# Reshaping a nanobody against a DUF6970 protein

The target was a DUF6970 domain-containing protein from Flavobacteriaceae, and the binder was a 121-residue nanobody. All structures and binding effects here were computed, not measured.

Target sequence: MKTFLMFFSVIFLTSCPANTAFIESDCNVEVPIEDLAWLKEIKTSFEQSTSVSKKKIIQYDYKNETVFLINSCDDCSDNLVTVYNCDKEVICEFGGIAGLNTCSDFEKEAINEKILWEN

Starting design: QVQLQESGGGLVQPGGSLRLSCAASGFTFSKSDMSWVRQAPGEGREWVSVIMAPRNTTYYVDSVKGRFTIARDNVKNTLYLLMDSLKSDDTAVYYCAKHEHDPGSPAGLYWGQGTQVTVSS

This is the structural model for those sequences.
């Protein structure tokens, strides 16, 4: 009966929220670079690249979210740096020779830098 | 391969309006962030506006805010820039640009050939 499921759901809710209010870090996974399939796919692509360009994957906390900065060619004149949230939505884009910057506060407000991968 | 073809440029008087179009092919248009970039004679390229997939979030350089509108039509794979209240400082070649985020490709911008906008009295 549906009444059993509602009782079970209420018990589950009361045990979780207080412990995770400030600890949604790492997208609620243990090792984001391994446990987020889309991020692991980016790392694998960088590892398999024959390019000698400087590449980095960097984690930050930004606006109370875990985010990932992807730099695929640090030495390219038209390089575009992209910041993704946990769901692989692009939240910031920087650079190129045209000077794109969709997050003017990122440099000031991104904290807890963690290099996840670089070559 | 990415192909971008701009059109709709021309000569207009100050205060006039133009609509630029960019026909796109060779990629999934609806999943791509798209920009307009301009270059005045003898100057570097200046980013003007971006529309970001999938929510169509838009950003503008301060000098065009309130005058320019970026829009996209995902059925026609076409990017637009509606330019109102044009000023002589808006004179430039305008380029459509596709943002590249794919991990197997160099990150950056793919450029079209450009369309000339000239604002003069």
């Amino acid at each position: 009966m549906k009444t059993f499921l509602m009782f079970f759901s209420v018990i589950f809710l009361t045990s979780c929220p207080a412990n995770t209010a400030f600890i949604e870090s790492d997208c609620n996974v243990e090792v984001p670079i391994e446990d987020l399939a889309w991020l692991k796919e980016i790392k694998t692509s960088f590892e398999q690249s024959t390019s000698v360009s400087k590449k980095k994957i960097i984690q930050y906390d930004y606006k109370n979210e875990t985010v990932f900065l992807i730099n695929s060619c640090d030495d390219c004149s038209d390089n575009l740096v992209t910041v993704y949230n946990c769901d692989k939505e692009v939240i910031c884009e920087f650079g190129g020779i045209a000077g794109l910057n969709t997050c003017s506060d990122f440099e000031k407000e991104a904290i807890n830098e963690k290099i996840l991968w670089e070559n | 391969q990415v192909q971008l073809q701009e059109s709709g440029g021309g000569l207009v008087q100050p205060g006039g309006s133009l609509r630029l179009s960019c026909a796109a092919s060779g990629f999934t248009f609806s999943k791509s962030d798209m920009s307009w970039v301009r270059q005045a004679p003898g100057e570097g390229r200046e980013w003007v506006s971006v529309i970001m997939a999938p929510r169509n979030t838009t950003y503008y350089v301060d000098s065009v805010k309130g005058r320019f509108t970026i829009a996209r039509d995902n059925v026609k794979n076409t990017l637009y820039l509606l330019m109102d209240s044009l000023k002589s400082d808006d004179t430039a070649v305008y380029y459509c640009a596709k943002h590249e985020h794919d991990p197997g490709s160099p990150a950056g911008l793919y450029w079209g050939q450009g369309t000339q906008v000239t604002v003069s009295s």

Numbering is sequential along each chain, not by an antibody scheme. Residues belong to the binder unless labelled as the target's.

At the start, framework residues V37 and W47 rested on target loop residue A98, with which W47 also shared a backbone hydrogen bond. In CDR1, D33 lay near target strand residue E93. In CDR2, M52 covered target V90 and E93, R55 formed a salt bridge with target E89, and Y59 met target T102. In CDR3, H99 and H101 hydrogen-bonded to target E93, while P103 reached the target helix at I42 and S45. This was the first working design, replaced only when a candidate ranked higher.

## Candidate 1

Judged against the working design, D to L at position 33, V to L at 50, A to L at 107 and L to I at 109 conferred diminished predicted binding. A107 had fitted against target L80, with its backbone bonded to target S72. Leucine might have crowded that spot, but no reliable pose emerged to show it.

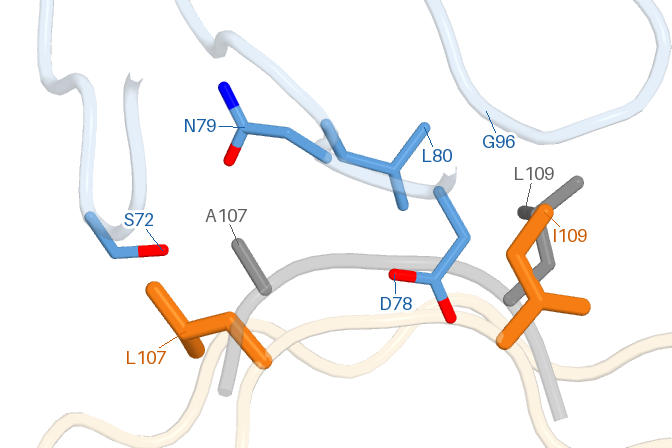
A to L at 107 and L to I at 109 near target S72 and L80, with old side chains gray, new ones orange and target residues blue. These views use one predicted model apiece and draw its polar contacts as dashes; the discussion ignores those that don't recur across predictions.

## Candidate 2

Once A to Q at position 107 was introduced, the nanobody was predicted to bind about as tightly as before. Glutamine leaned on target S72, giving up the backbone hydrogen bond and the packing on target L80, apparently an even trade. It was not kept.

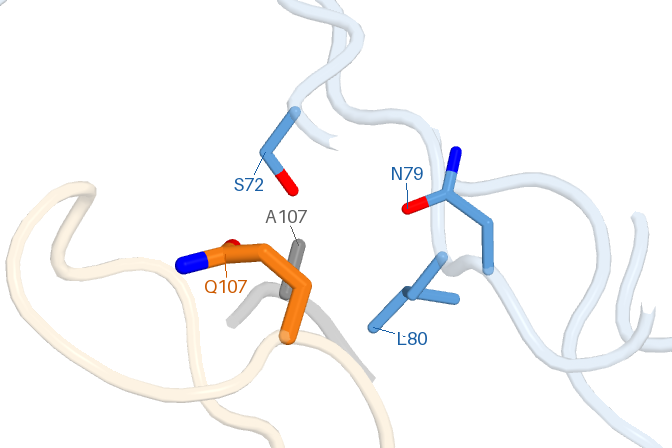
A to Q at 107 beside target S72, N79 and L80.

## Candidate 3

This candidate combined D to Y at position 33, R to Q at 55, G to V at 104 and A to V at 107, which greatly worsened modelled binding. Its placement was uncertain. Neutral glutamine could not preserve the salt bridge to target E89, one possible cost among several.

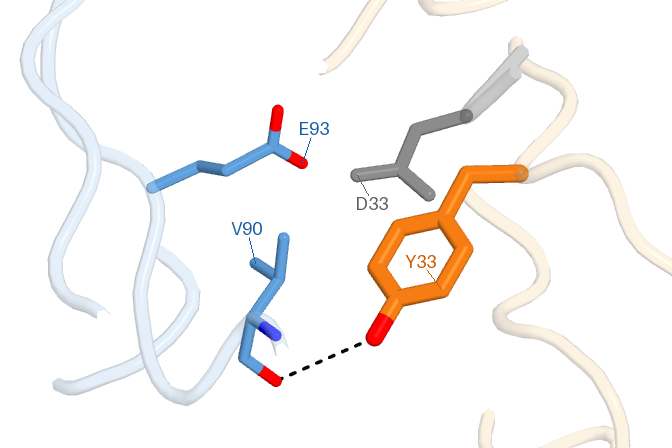
D to Y at 33 beside target V90 and E93.

## Candidate 4

For P to V at position 103 and L to G at 109, predicted binding deteriorated sharply. P103 had rested on target I42, while L109 only grazed target L80. Removing proline and adding glycine may have loosened CDR3, though the new contacts could not be established.

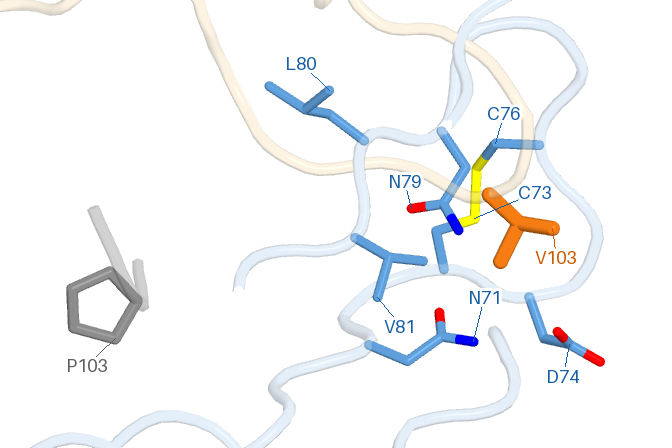
P to V at 103, overlaid on the earlier design's pose, with target N71, C73 and L80.

## Candidate 5

Introduced into the working design, H to Y at position 101 and G to Q at 108 produced a loss in computed binding. H101 had touched target T82 and V90 and bonded to target E93; G108 had made little contact. Without a dependable pose, the loss went unexplained.

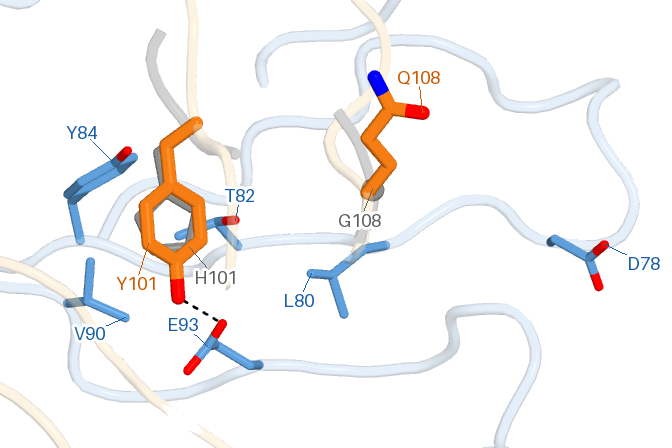
H to Y at 101 and G to Q at 108 near target L80, T82 and E93.

## Candidate 6

Compared with the working design, D to I at position 33 conferred improved predicted binding. Aspartate had held a negative charge near the negative target E93. Isoleucine removed that charge and packed against nonpolar target V90, and both effects probably helped. V50 and M52 also gained contact with target T102. The substitution was carried forward.

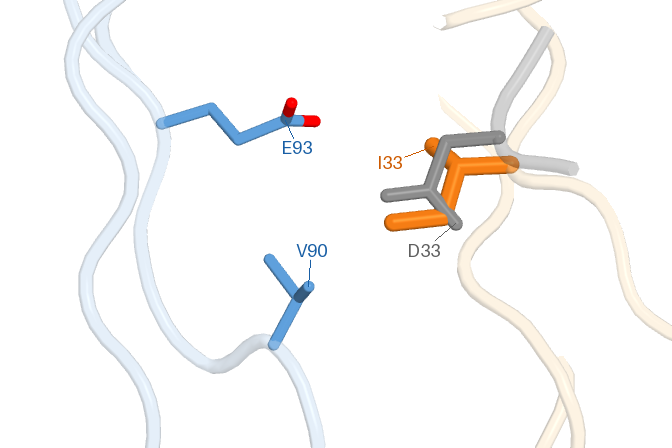
D to I at 33 beside target V90 and E93.

## Candidate 7

With V to I at position 50, G to K at 104, A to T at 107 and L to D at 109, the nanobody became a much weaker binder in the prediction. It could not be placed reliably. L109 had brushed target L80 and L100, nonpolar neighbours that may suit a carboxylate poorly.

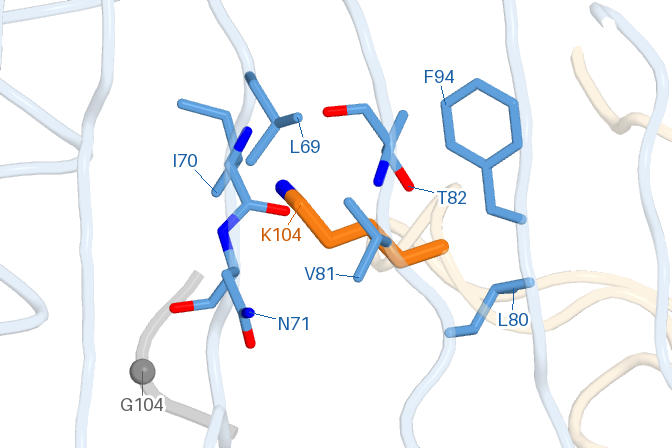
G to K at 104, overlaid on the earlier design's pose, with target I70, L80 and T82.

## Candidate 8

Next came Y to T at position 59 and H to W at 99, which severely worsened expected binding. Y59 had lain against target T102, and H99 had bonded to target E93. Tryptophan may have been too bulky for that polar contact, but the pose was too uncertain to tell.

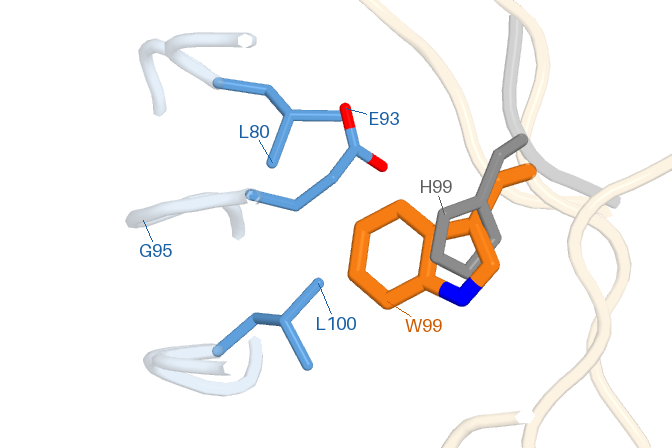
H to W at 99 among target L80, E93 and L100.

## Candidate 9

For M to H at position 52 and S to Y at 105, predicted binding improved. Methionine had offered only packing, on target V90 and T102. Histidine hydrogen-bonded to the backbone of target V90 and packed against target V90 and I91. Elsewhere, I33 reached target E93, and W47 bonded to the backbone of target G99.

Position 105 in CDR3 made no lasting contact before or after, so histidine seemed the likelier contributor, although it was not tested alone. Both substitutions were kept.

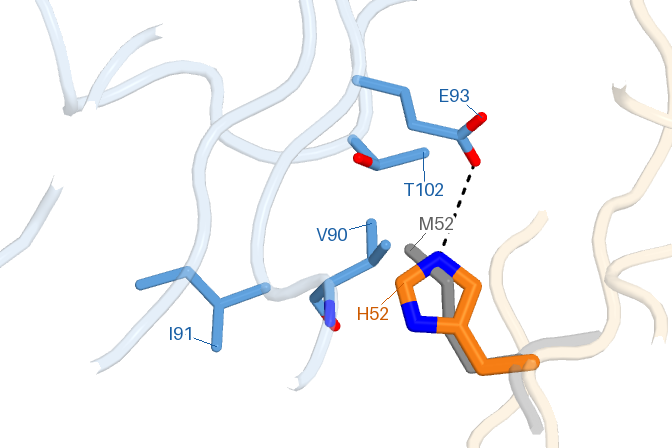
M to H at 52 near target V90, I91, E93 and T102.

## Candidate 10

Placed in the working design, I to T at position 33 produced a large loss in modelled binding. The smaller, more polar threonine lost target V90 and scarcely reached target E93. H52 gained a hydrogen bond to target T102 but lost the one to target V90, suggesting that isoleucine had also helped position it.

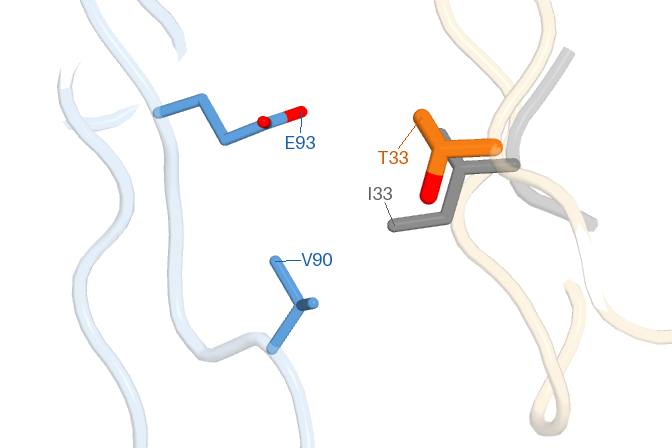
I to T at 33 beside target V90 and E93.

## Candidate 11

Judged against the working design, H to Y at position 101 and P to A at 103 diminished predicted binding. Tyrosine kept the hydrogen bond to target E93 and added contact with target V90. Alanine, however, hardly reached target I42 and S45, and the backbone bond to the latter disappeared. Losing the helix plausibly outweighed the gains.

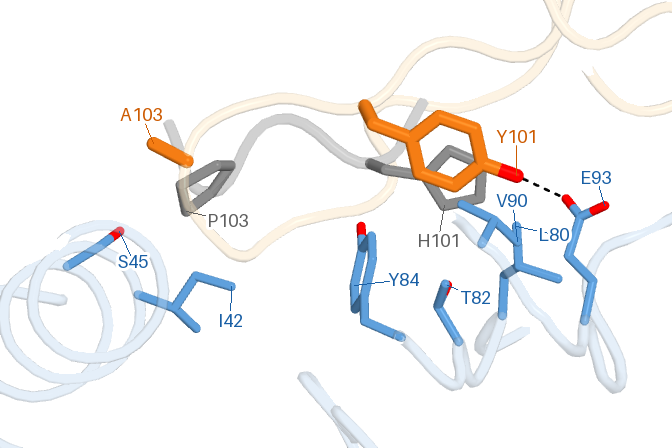
H to Y at 101 and P to A at 103 near target I42, S45 and E93.

## Candidate 12

Once A to P at position 107 and G to Q at 108 were introduced, the modelled binder was neither clearly tighter nor weaker. Proline sat closer to target S72 and L80, glutamine remained peripheral, and I33 lost contact with target E93. The extra packing brought no evident benefit, and neither substitution was kept.

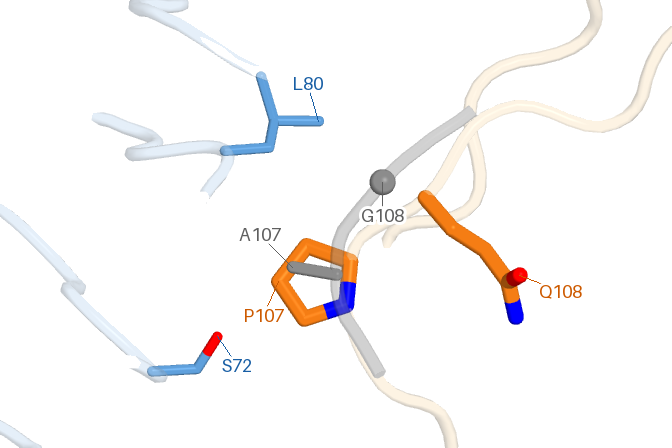
A to P at 107 and G to Q at 108 beside target S72 and L80.

## Candidate 13

This candidate carried H to W at position 52, H to Y at 101, P to A at 103 and A to P at 107, which greatly worsened predicted binding. No trustworthy pose emerged. H52 had held target V90 and P103 the target helix, so two anchors may have been disturbed at once.

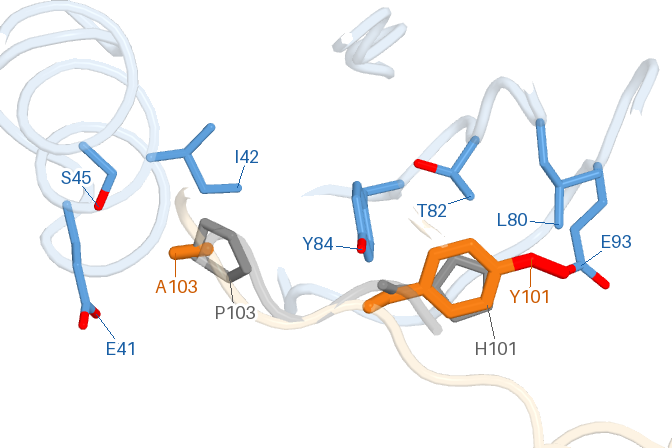
H to Y at 101 and P to A at 103 with target I42, S45, T82 and E93.

## Candidate 14

For H to M at position 52, R to N at 55, H to Y at 99 and L to M at 109, computed binding deteriorated steeply. The first three replaced residues had made polar contacts with target V90, E89 and E93, respectively. Disrupting these was a plausible cause, though the new arrangement remained unresolved.

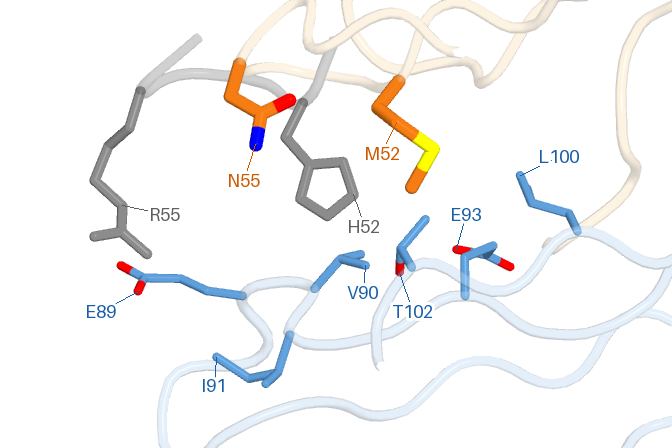
H to M at 52 and R to N at 55 near target E89, V90 and E93.

## Candidate 15

Introduced together, E to N at position 100, H to Y at 101, P to L at 103 and G to Q at 108 produced a gain in predicted binding. Where histidine had packed only against target T82, the larger tyrosine ring spanned target L80, T82, V90 and E93, still hydrogen-bonding to the last. Leucine gave up proline's backbone bond but covered target E41 as well as I42 and S45. N100 had no stable contact, though shedding a negative charge may have suited this acidic surface, and Q108 only skimmed target L80.

Y101 had also appeared in losing candidates, so its value probably depended on its neighbours. All four substitutions were carried forward, with none individually credited.

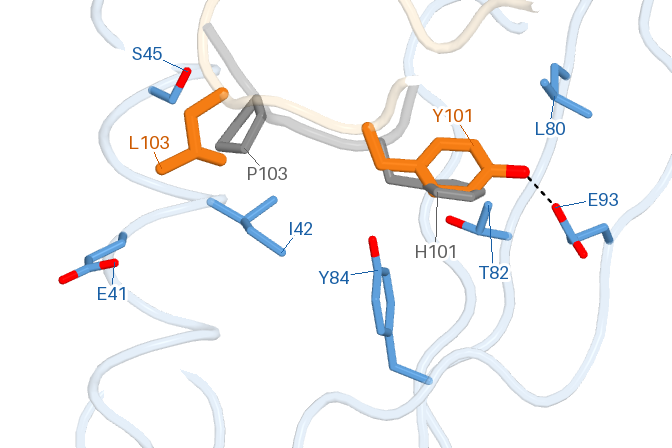
H to Y at 101 and P to L at 103 near target E41, I42, S45, T82 and E93.

## Candidate 16

Against the working design, H to V at position 52 and R to K at 55 conferred greatly diminished predicted binding. Lysine preserved the salt bridge with target E89. Valine lost histidine's hydrogen bonds to target V90 and E93, along with its packing, making position 52 the likelier cause.

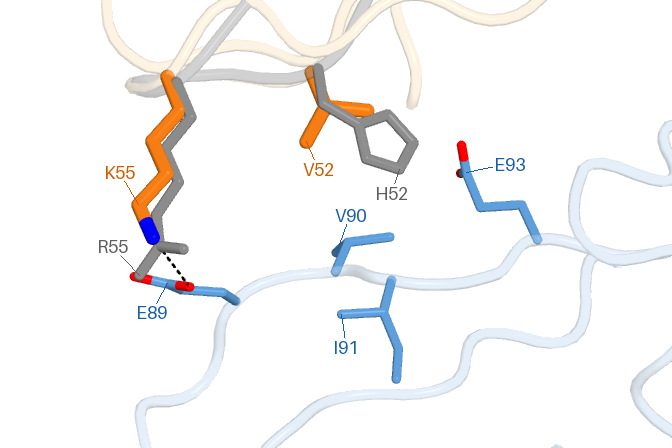
H to V at 52 and R to K at 55 near target E89, V90 and E93.

## Candidate 17

Once Y to L at position 59 was introduced, the nanobody became a weaker binder in the model. Leucine still touched target T102, but W47 lost its hydrogen bond and packing with target G99. The aromatic ring may have braced that framework contact.

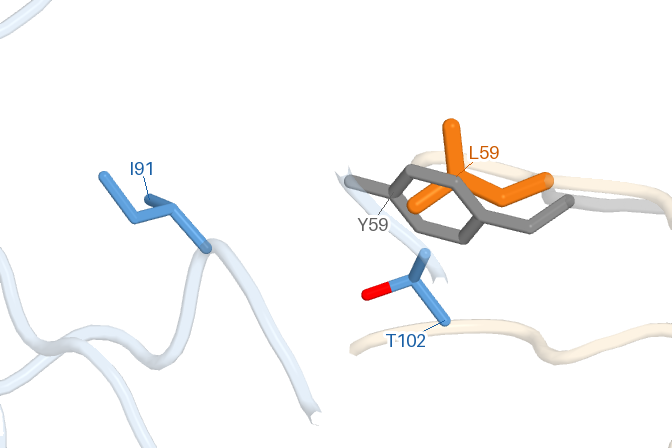
Y to L at 59 beside target I91 and T102.

## Candidate 18

Next was H to R at position 52, which greatly worsened expected binding. Arginine bonded to the backbone of target V90, as histidine had, and also to target I91 and T102, while forming a salt bridge with target E93. These contacts did not explain the loss. Its length may have displaced neighbours, since I33 lost packing with target E93, and W47 with target G99 and N101.

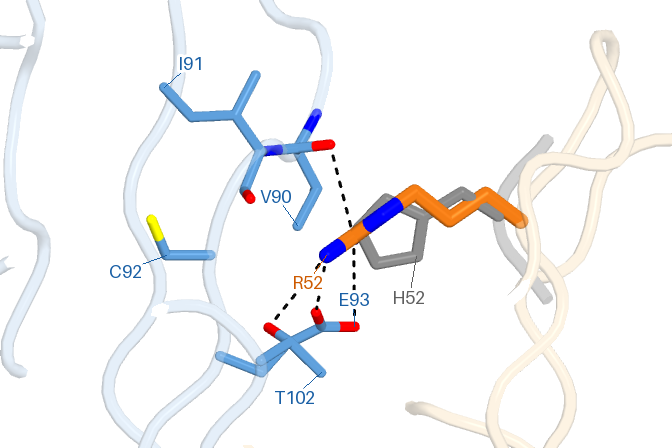
H to R at 52 among target V90, I91, E93 and T102.

## Candidate 19

For V to Y at position 50, Y to L at 101, L to Y at 103 and G to H at 104, predicted binding deteriorated. Y50 gained a hydrogen bond to target E93, and Y103 one to target Y84. However, L101 lost tyrosine's broad packing and its bond to target E93, H104 lacked glycine's backbone bond to target S45, and W47 released target G99. The new contacts apparently failed to compensate.

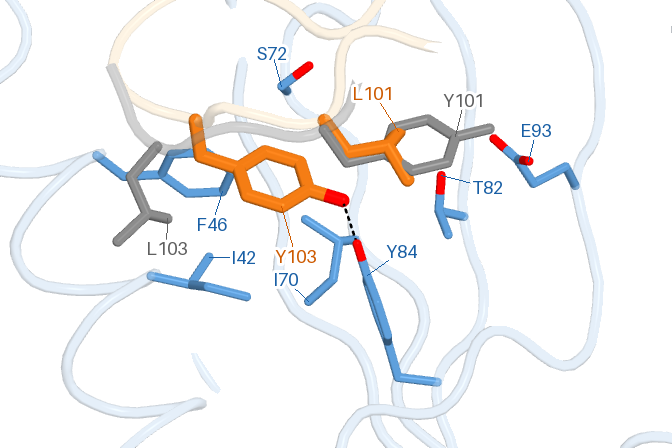
L to Y at 103 and Y to L at 101 near target I42, F46, Y84 and E93.

## The final design and what the target favored

Candidate 15 was the best overall, with a confidently modelled interface and far better predicted binding than the start. Its substituted residues were I33, H52, N100, Y101, L103, Y105 and Q108.

Final sequence: QVQLQESGGGLVQPGGSLRLSCAASGFTFSKSIMSWVRQAPGEGREWVSVIHAPRNTTYYVDSVKGRFTIARDNVKNTLYLLMDSLKSDDTAVYYCAKHNYDLGYPAQLYWGQGTQVTVSS

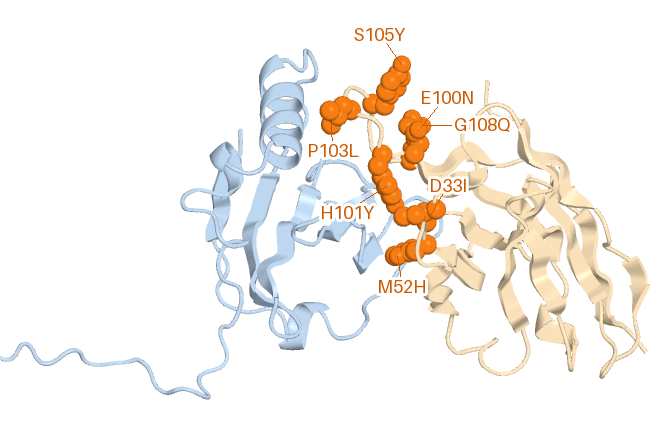
The whole final complex, with the target pale blue, the binder pale orange and side chains differing from the start as orange spheres.

The predictions favored surrounding target V90 and E93 with nonpolar isoleucine at 33 and hydrogen-bonding rings: histidines at 52 and 99, and tyrosine at 101 in a loop where L103 covered the target helix. Around this core, the best design kept a positive residue at 55 for target E89, aromatic Y59 at target T102, and W47 along the target loop from A98 to N101. Positions 107 and 108 tolerated some variation.

The predictions disfavored aspartate or threonine at 33, arginine at 52 and leucine at 59, as well as combinations that shortened 52 or 103 or enlarged 99. Added contacts tended not to pay when established hydrogen bonds or framework packing were lost in exchange.